# Designing a minibinder against a DUF2281 protein

The target is a DUF2281 domain-containing protein from Thermoanaerobacterium.

Target sequence: MQSKKIEDLTYEMLKCMPDNEKVEVYDFVKSLINRREQKLDKVLKILDNTKRKLNELGYNEENIDELIHEVRESND

Starting binder: SDKEFKVIRSLVELVLNAPSMSEDEIVAKAEEIAKGSPEARRKYLELRGKGSPAIDAVLDVLIEMLEKLEKVLFN

A model of the two together, with the target as the first chain:
């Protein structure tokens, strides 16, 4: 029996799928590849949200501002 | 809460520096930083034991710590 690589088998399966399902598989693979960047984006969103809520309560938390600044500068 | 904030800050700095670091350097630094929080150390080691790369484990720990901090501050 011939041994086939999983990527070749996956490609053959993709060829038989409707276009909307091909897009779903592409998005899933893309999300796996970008997993670390997505986690960092989540960190930034939590820090921004925390800063916003503190400002609404009249607080200015210097340590939160410092962290947000450092993360944003590195993403540039 | 100051000790946990320092751990959070150090983990963020590790993540930002990771592209210029070897895997061995990331592992060593992550273990050093995690010593500052027993809960962070426990979660980090659990994820590493399951096969997560060091940087992915650091990010998961960081997200958990930040979510807990937000709940304490705002309920």
């Amino acid at each position: 029996m011939q041994s086939k690589k999983i990527e070749d088998l996956t490609y053959e399966m993709l060829k038989c799928m409707p276009d909307n399902e091909k897009v779903e598989v592409y998005d899933f693979v893309k999300s796996l590849i970008n997993r670390r960047e997505q986690k960092l984006d989540k960190v930034l969103k939590i820090l921004d949200n925390t800063k916003r809520k503190l400002n609404e309560l009249g607080y200015n938390e210097e340590n939160i501002d410092e962290l947000i600044h450092e993360v944003r500068e590195s993403n540039d | 809460s100051d000790k946990e904030f320092k751990v959070i800050r150090s983990l963020v700095e590790l993540v930002l520096n990771a592209p210029s670091m070897s895997e061995d350097e990331i592992v060593a630094k992550a273990e050093e930083i995690a010593k500052g929080s027993p809960e962070a150390r426990r979660k980090y080691l659990e994820l590493r034991g399951k096969g997560s790369p060091a940087i992915d484990a650091v990010l998961d720990v960081l997200i958990e710590m930040l979510e807990k901090l937000e709940k304490v501050l705002f309920n």

All structures and binding outcomes here are predictions, with no experimental measurements behind them.

## Helix 4 and the target's lysines

Q: The first candidate carries R9N, V15I, I63Y and F74M. In its parent, the starting binder, R9 pairs with target E66 and E70, V15 grazes L40, I63 meets K39 and K42, and F74 covers T50, K53, L54 and L57. Should this be considered a downgrade?

A: Yes, a predicted downgrade. No reliable pose emerges, so contacts cannot explain it.

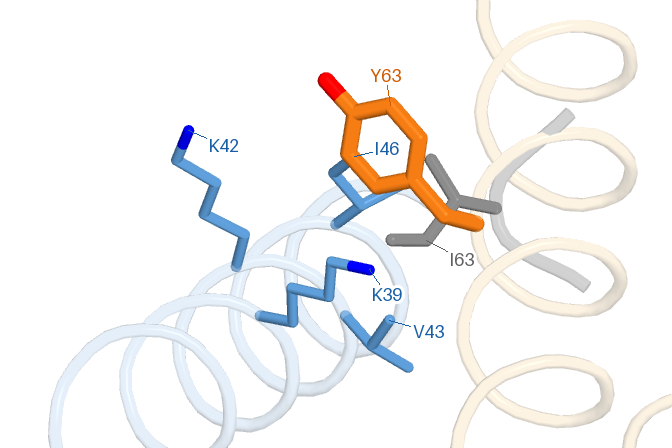
I63Y near target K39, K42, V43 and I46, with the old side chain gray, the new orange and target residues blue. In every panel, a dashed line is a polar contact in that particular model; some don't hold up in repeat predictions, and the text doesn't count them.

Q: Binder L59 rests against target R36 and K39, while D60 and E67 form salt bridges with target K39 and K42. Is weaker binding predicted with L59Q, D60Y and E67Q?

A: No, far better binding is predicted, and this becomes the parent. The new side chains make little contact, but the pose shifts: binder D2 pairs with target R72, F5 reaches V71 and R72, and binder E13 escapes the like charge of target E70. This repositioning may explain the gain.

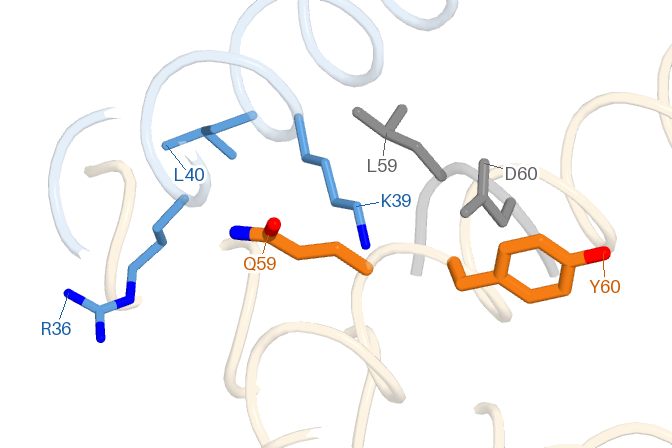
L59Q and D60Y near target R36, K39 and L40, with the old binder overlaid on the new pose.

Q: Q59L and Y60D restore two starting residues, alongside K3N and L45E. None of the four outgoing residues holds the target firmly. Harmful or helpful?

A: Helpful in the prediction, making this the parent. Binder L59 contacts target K39 and L40, while D60 and D56 pair with target K39 and R36. Matching acids to this basic patch probably helps; binder N3 and E45 make no lasting contact.

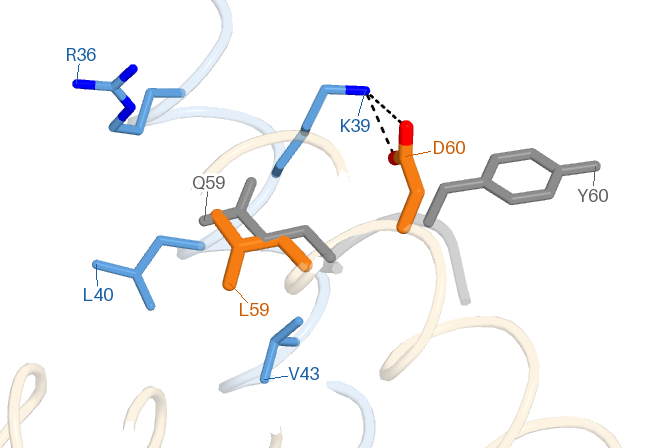
Q59L and Y60D near target R36, K39, L40 and V43.

## The face formed by helices 1 and 4

Q: Binder F5 lies against target V71 and R72, R9 contacts I64 and I68 and pairs with D65, and L14 meets L47. True or false: F5L, R9D and L14F are predicted to cost some binding.

A: True, predicted binding falls. F14 keeps target L47, but L5 loses V71 and D9 retains only I68. An acid plausibly suits the neighborhood of target D65 poorly.

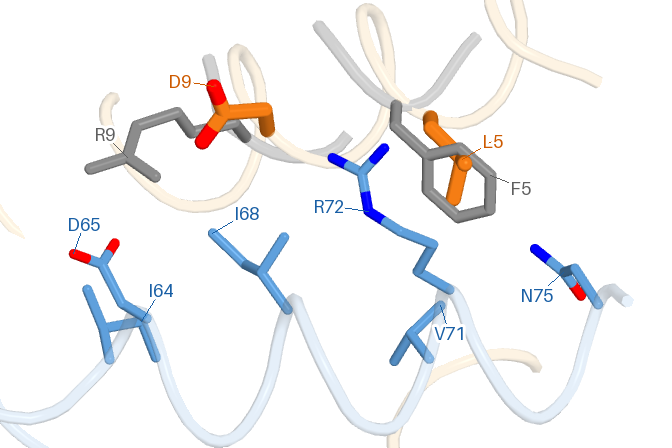
F5L and R9D near target D65, I68, V71 and R72.

Q: R9L, L47Q, I55L and L73V alter that same arginine, the binder's noncontacting L47, I55 on target R36, and L73 on target L54 and L67. Is this an improvement over the parent?

A: No, it is a large predicted step backward. L55 keeps its contact, but L9 loses target I64 and D65, and V73 only grazes its neighbors. Lost charge pairing and shorter reach may both matter.

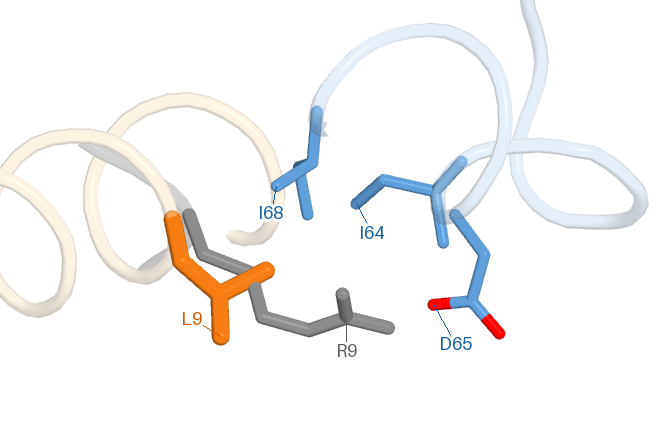
R9L near target I64, D65 and I68.

Q: Binder L16 nestles among target L54, N60, E61 and I64, with a backbone hydrogen bond to K51. P53 grazes target R36, L62 meets V43, and F74 covers the T50 to L57 patch. Keep, cut or indifferent on L16Q, P53T, L62I and F74W?

A: Cut; predicted binding worsens greatly. I62 retains target V43, but Q16 keeps only the backbone bond and W74 only K53. Thinner packing around target L54 is a likely cause.

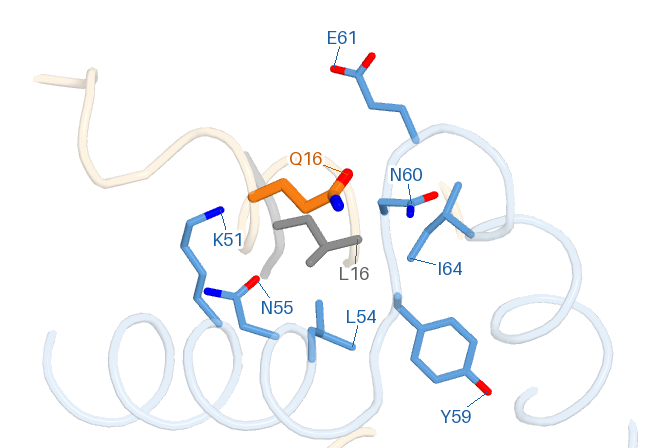
L16Q near target K51, L54, N60, E61 and I64.

## Around target L47

Q: Binder A18 touches target L47, L66 meets I46 and L47, and D56 pairs with R35 and R36. Should A18W, D56Q and L66W be considered a downgrade?

A: Yes, a computed downgrade. Both tryptophans add contacts, but Q56 loses the salt bridges, and binder E70 loses its pairing with target K53. Extra bulk apparently fails to compensate.

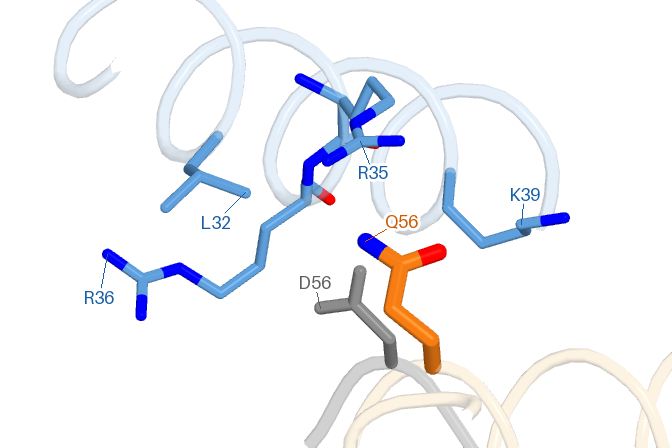
D56Q near target R35, R36 and K39.

Q: Binder V15 contacts target L47, T50 and K51, A18 shares L47, and F74 occupies the adjoining patch. Is the candidate with V15I, A18L and F74Y expected to bind less well than the parent?

A: Yes, much weaker binding is predicted. L18 adds target D48, but I15 loses L47 and Y74 holds only K53. These larger side chains may fit less snugly.

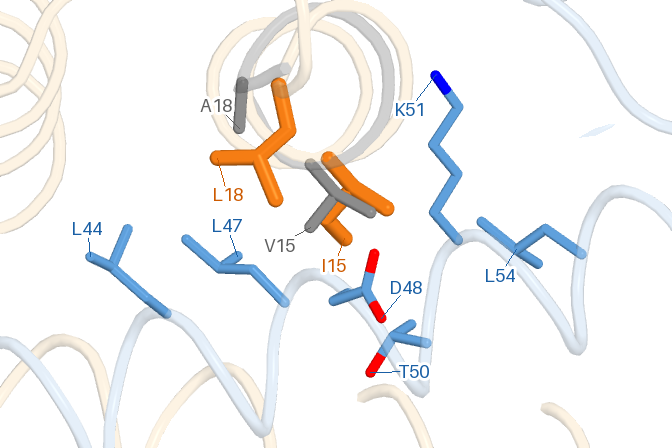
V15I and A18L near target L47, D48, T50 and K51.

## Charged and polar partners

Q: Binder E13 and Q67 skim target I64 and K42, while binder E70 hydrogen-bonds to T50 and pairs with K53. Are E13T, Q67R and E70L harmful or helpful?

A: Very harmful, as modelled. T13 changes little, R67 puts positive charge beside target K42, and L70 touches T50 with neither polar interaction. Poorer charge matching probably contributes.

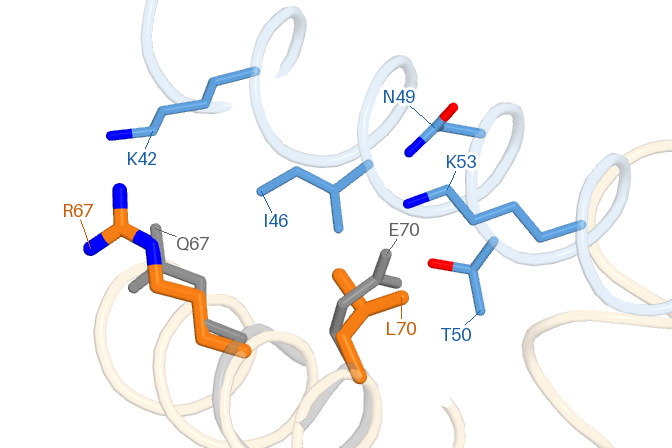
E70L and Q67R near target K42, T50 and K53.

Q: L16V, N17Q and E70R replace the leucine on target L54, an asparagine brushing E61, and the acid paired with K53. True or false: this is expected to cost binding.

A: True, binding is predicted to weaken. In a different pose, V16 retains target E61 and I64, while Q17 and R70 find no stable partner. Reversing the charge facing target K53 could encourage the move.

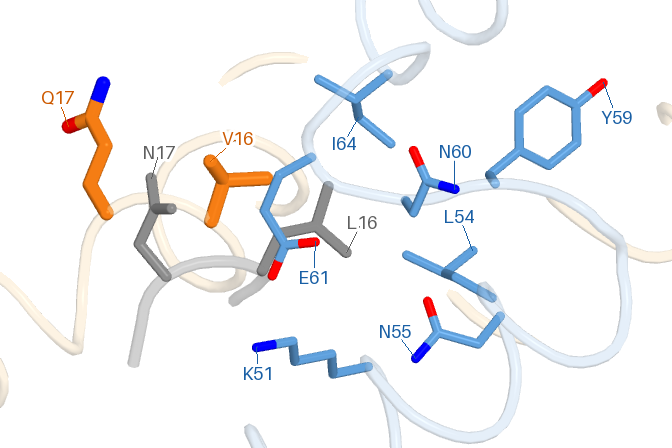
L16V and N17Q near target L54, E61 and I64.

Q: L16R, E23L, D56P and D60A change that leucine again, plus binder E23 on target L40 and the aspartates facing R35, R36 and K39. Does this candidate improve on the parent?

A: No, it is a major step backward in predicted binding. R16 gains a salt bridge with target E61 but leaves L54 and I64, while L23 keeps L40. The new bridge seemingly cannot offset the lost packing and both aspartates' pairings.

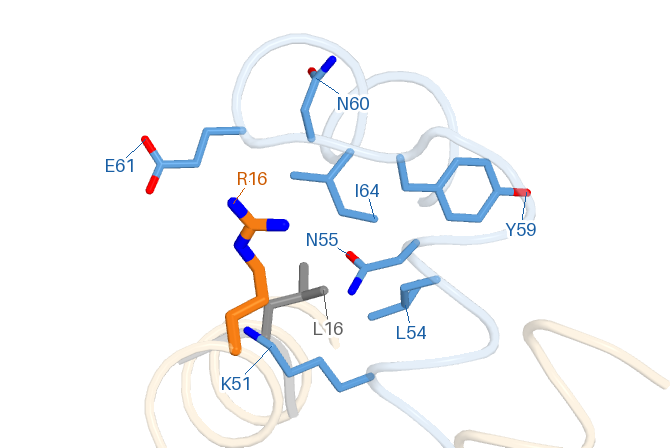
L16R near target L54, N60, E61 and I64.

## The target's helix from I64 to N75

Q: Binder F5 meets target V71 and R72, R9 pairs with D65, Q67 skims K42, and L73 contacts L54 and L67. Keep, cut or indifferent on F5W, R9A, Q67L and L73M?

A: Cut; computed binding worsens. W5 adds target N75, but A9 merely brushes I68, and M73 trades L54 for V71. Losing the arginine's reach and charge may be part of the cost.

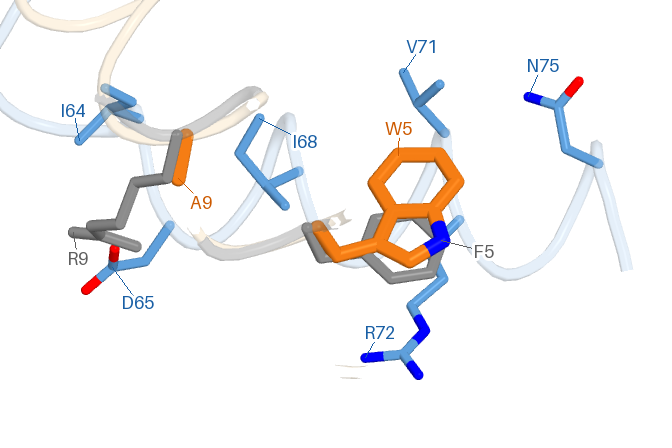
F5W and R9A near target D65, I68, V71 and N75.

Q: Binder V12 touches target I64 and L67, I26 meets L47, I55 meets R36, and L73 spans L54 and L67. Should V12I, I26M, I55V and L73H count as a downgrade?

A: Yes, the prediction is a downgrade. The first three positions keep their partners, while H73 touches only target V71. A polar ring may suit the two leucines poorly, though its effect is not isolated.

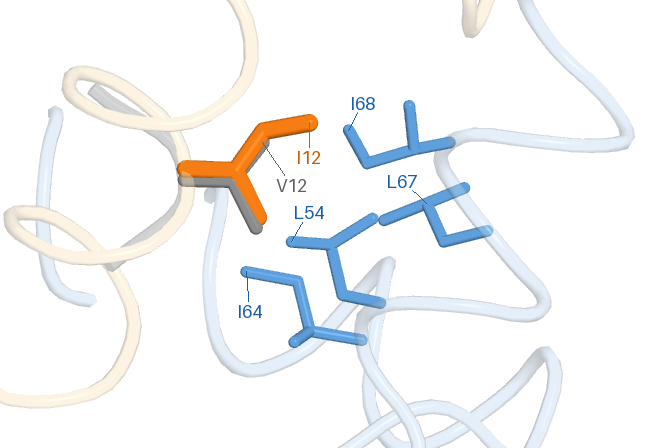
V12I near target I64, L67 and I68.

## Around target L54 and the adjoining loop

Q: Binder E13 skims target I64, L66 meets I46 and L47, and L16 and F74 both contact L54. Are E13P, L16E, L66I and F74L expected to weaken binding?

A: Yes, weaker binding is predicted. P13 reaches target E61 and I66 adds T50, but L74 disengages. E16 hydrogen-bonds to the backbone of target E61 yet sits near its negative charge. Repulsion and lost packing probably outweigh the gains.

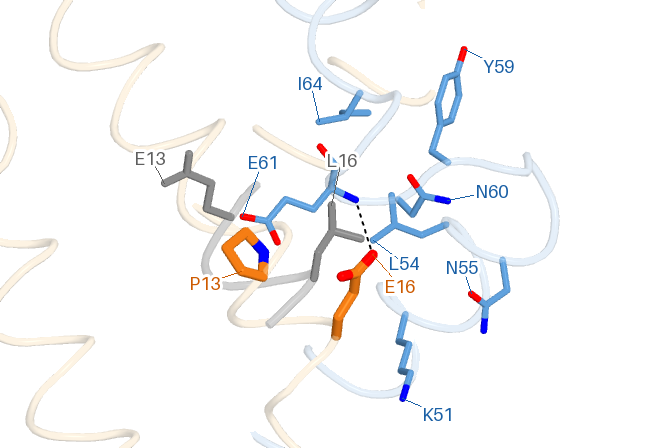
L16E and E13P near target N60, E61 and I64.

Q: Binder L59 contacts target K39 and L40, E70 engages T50 and K53, and F74 covers T50, K53, L54 and L57. Are L59I, E70Q and F74M harmful or helpful?

A: Harmful, by prediction. I59 keeps its partners, Q70 retains the hydrogen bond without the salt bridge, and M74 only grazes target K53. The missing charge, the missing ring or both may be responsible.

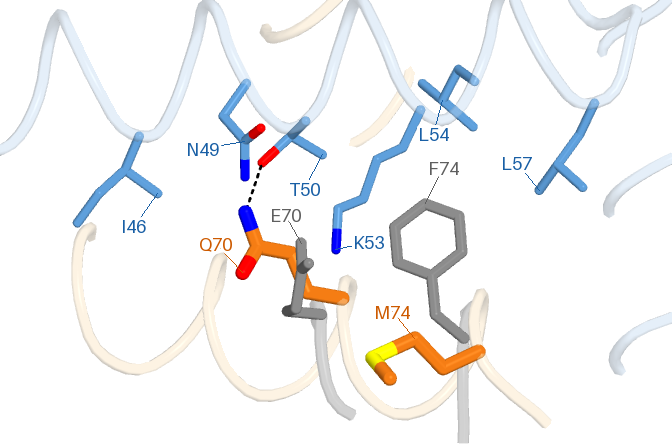
E70Q and F74M near target T50, K53, L54 and L57.

Q: Binder R9 pairs with target D65, A18 touches L47, and L16 and F74 share L54. True or false: R9T, L16F, A18I and F74Y would lower predicted binding.

A: True, and the predicted loss is large. The pose is too uncertain for contacts to supply a reason.

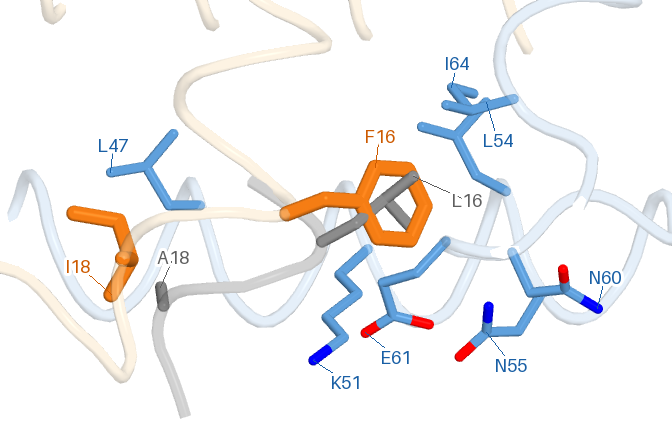
L16F and A18I near target L47, K51, L54 and I64.

## The whole interface

The best design is the third candidate: SDNEFKVIRSLVELVLNAPSMSEDEIVAKAEEIAKGSPEARRKYEELRGKGSPAIDAVLDVLIEMLQKLEKVLFN

It is predicted to bind far better than the start, with a confidently modelled interface. Because positions 59 and 60 revert, only K3N, L45E and E67Q remain. None makes a firm target contact or is tested alone, so the benefit may be indirect and cannot be assigned to one mutation.

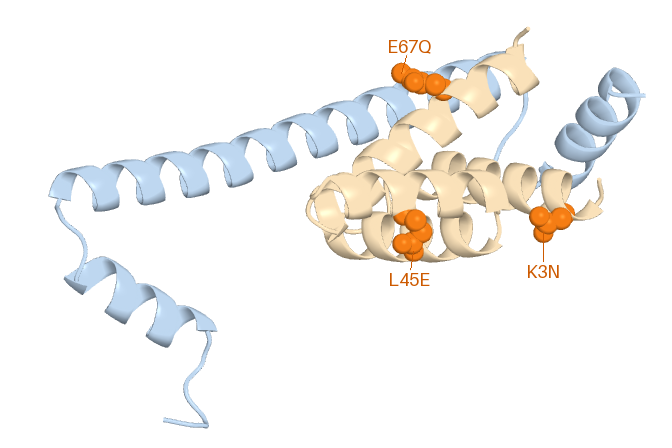
The final complex, with the target pale blue, the binder pale orange and side chains that differ from the start as orange spheres.

The predictions favor a hydrophobic face built mainly from helices 1 and 4. Binder F5 covers target V71, V12 meets I64 and L67, and L14, V15, A18, I26 and L66 surround target L47. Binder L59, L62 and I63 follow the target from K39 to V43. Around target L54, the preferred side chains are leucine at binder positions 16 and 73 and phenylalanine at 74; every candidate replacing one fares worse, though always with other mutations present.

They also favor complementary charges around that face: binder D2 for target R72, R9 for D65, D56 for R35 and R36, D60 for K39, and E70 for K53. They disfavor removing these pairings, placing like charges beside target K42 or E61, making positions 16 or 73 polar, and adding bulk at 18 or 74.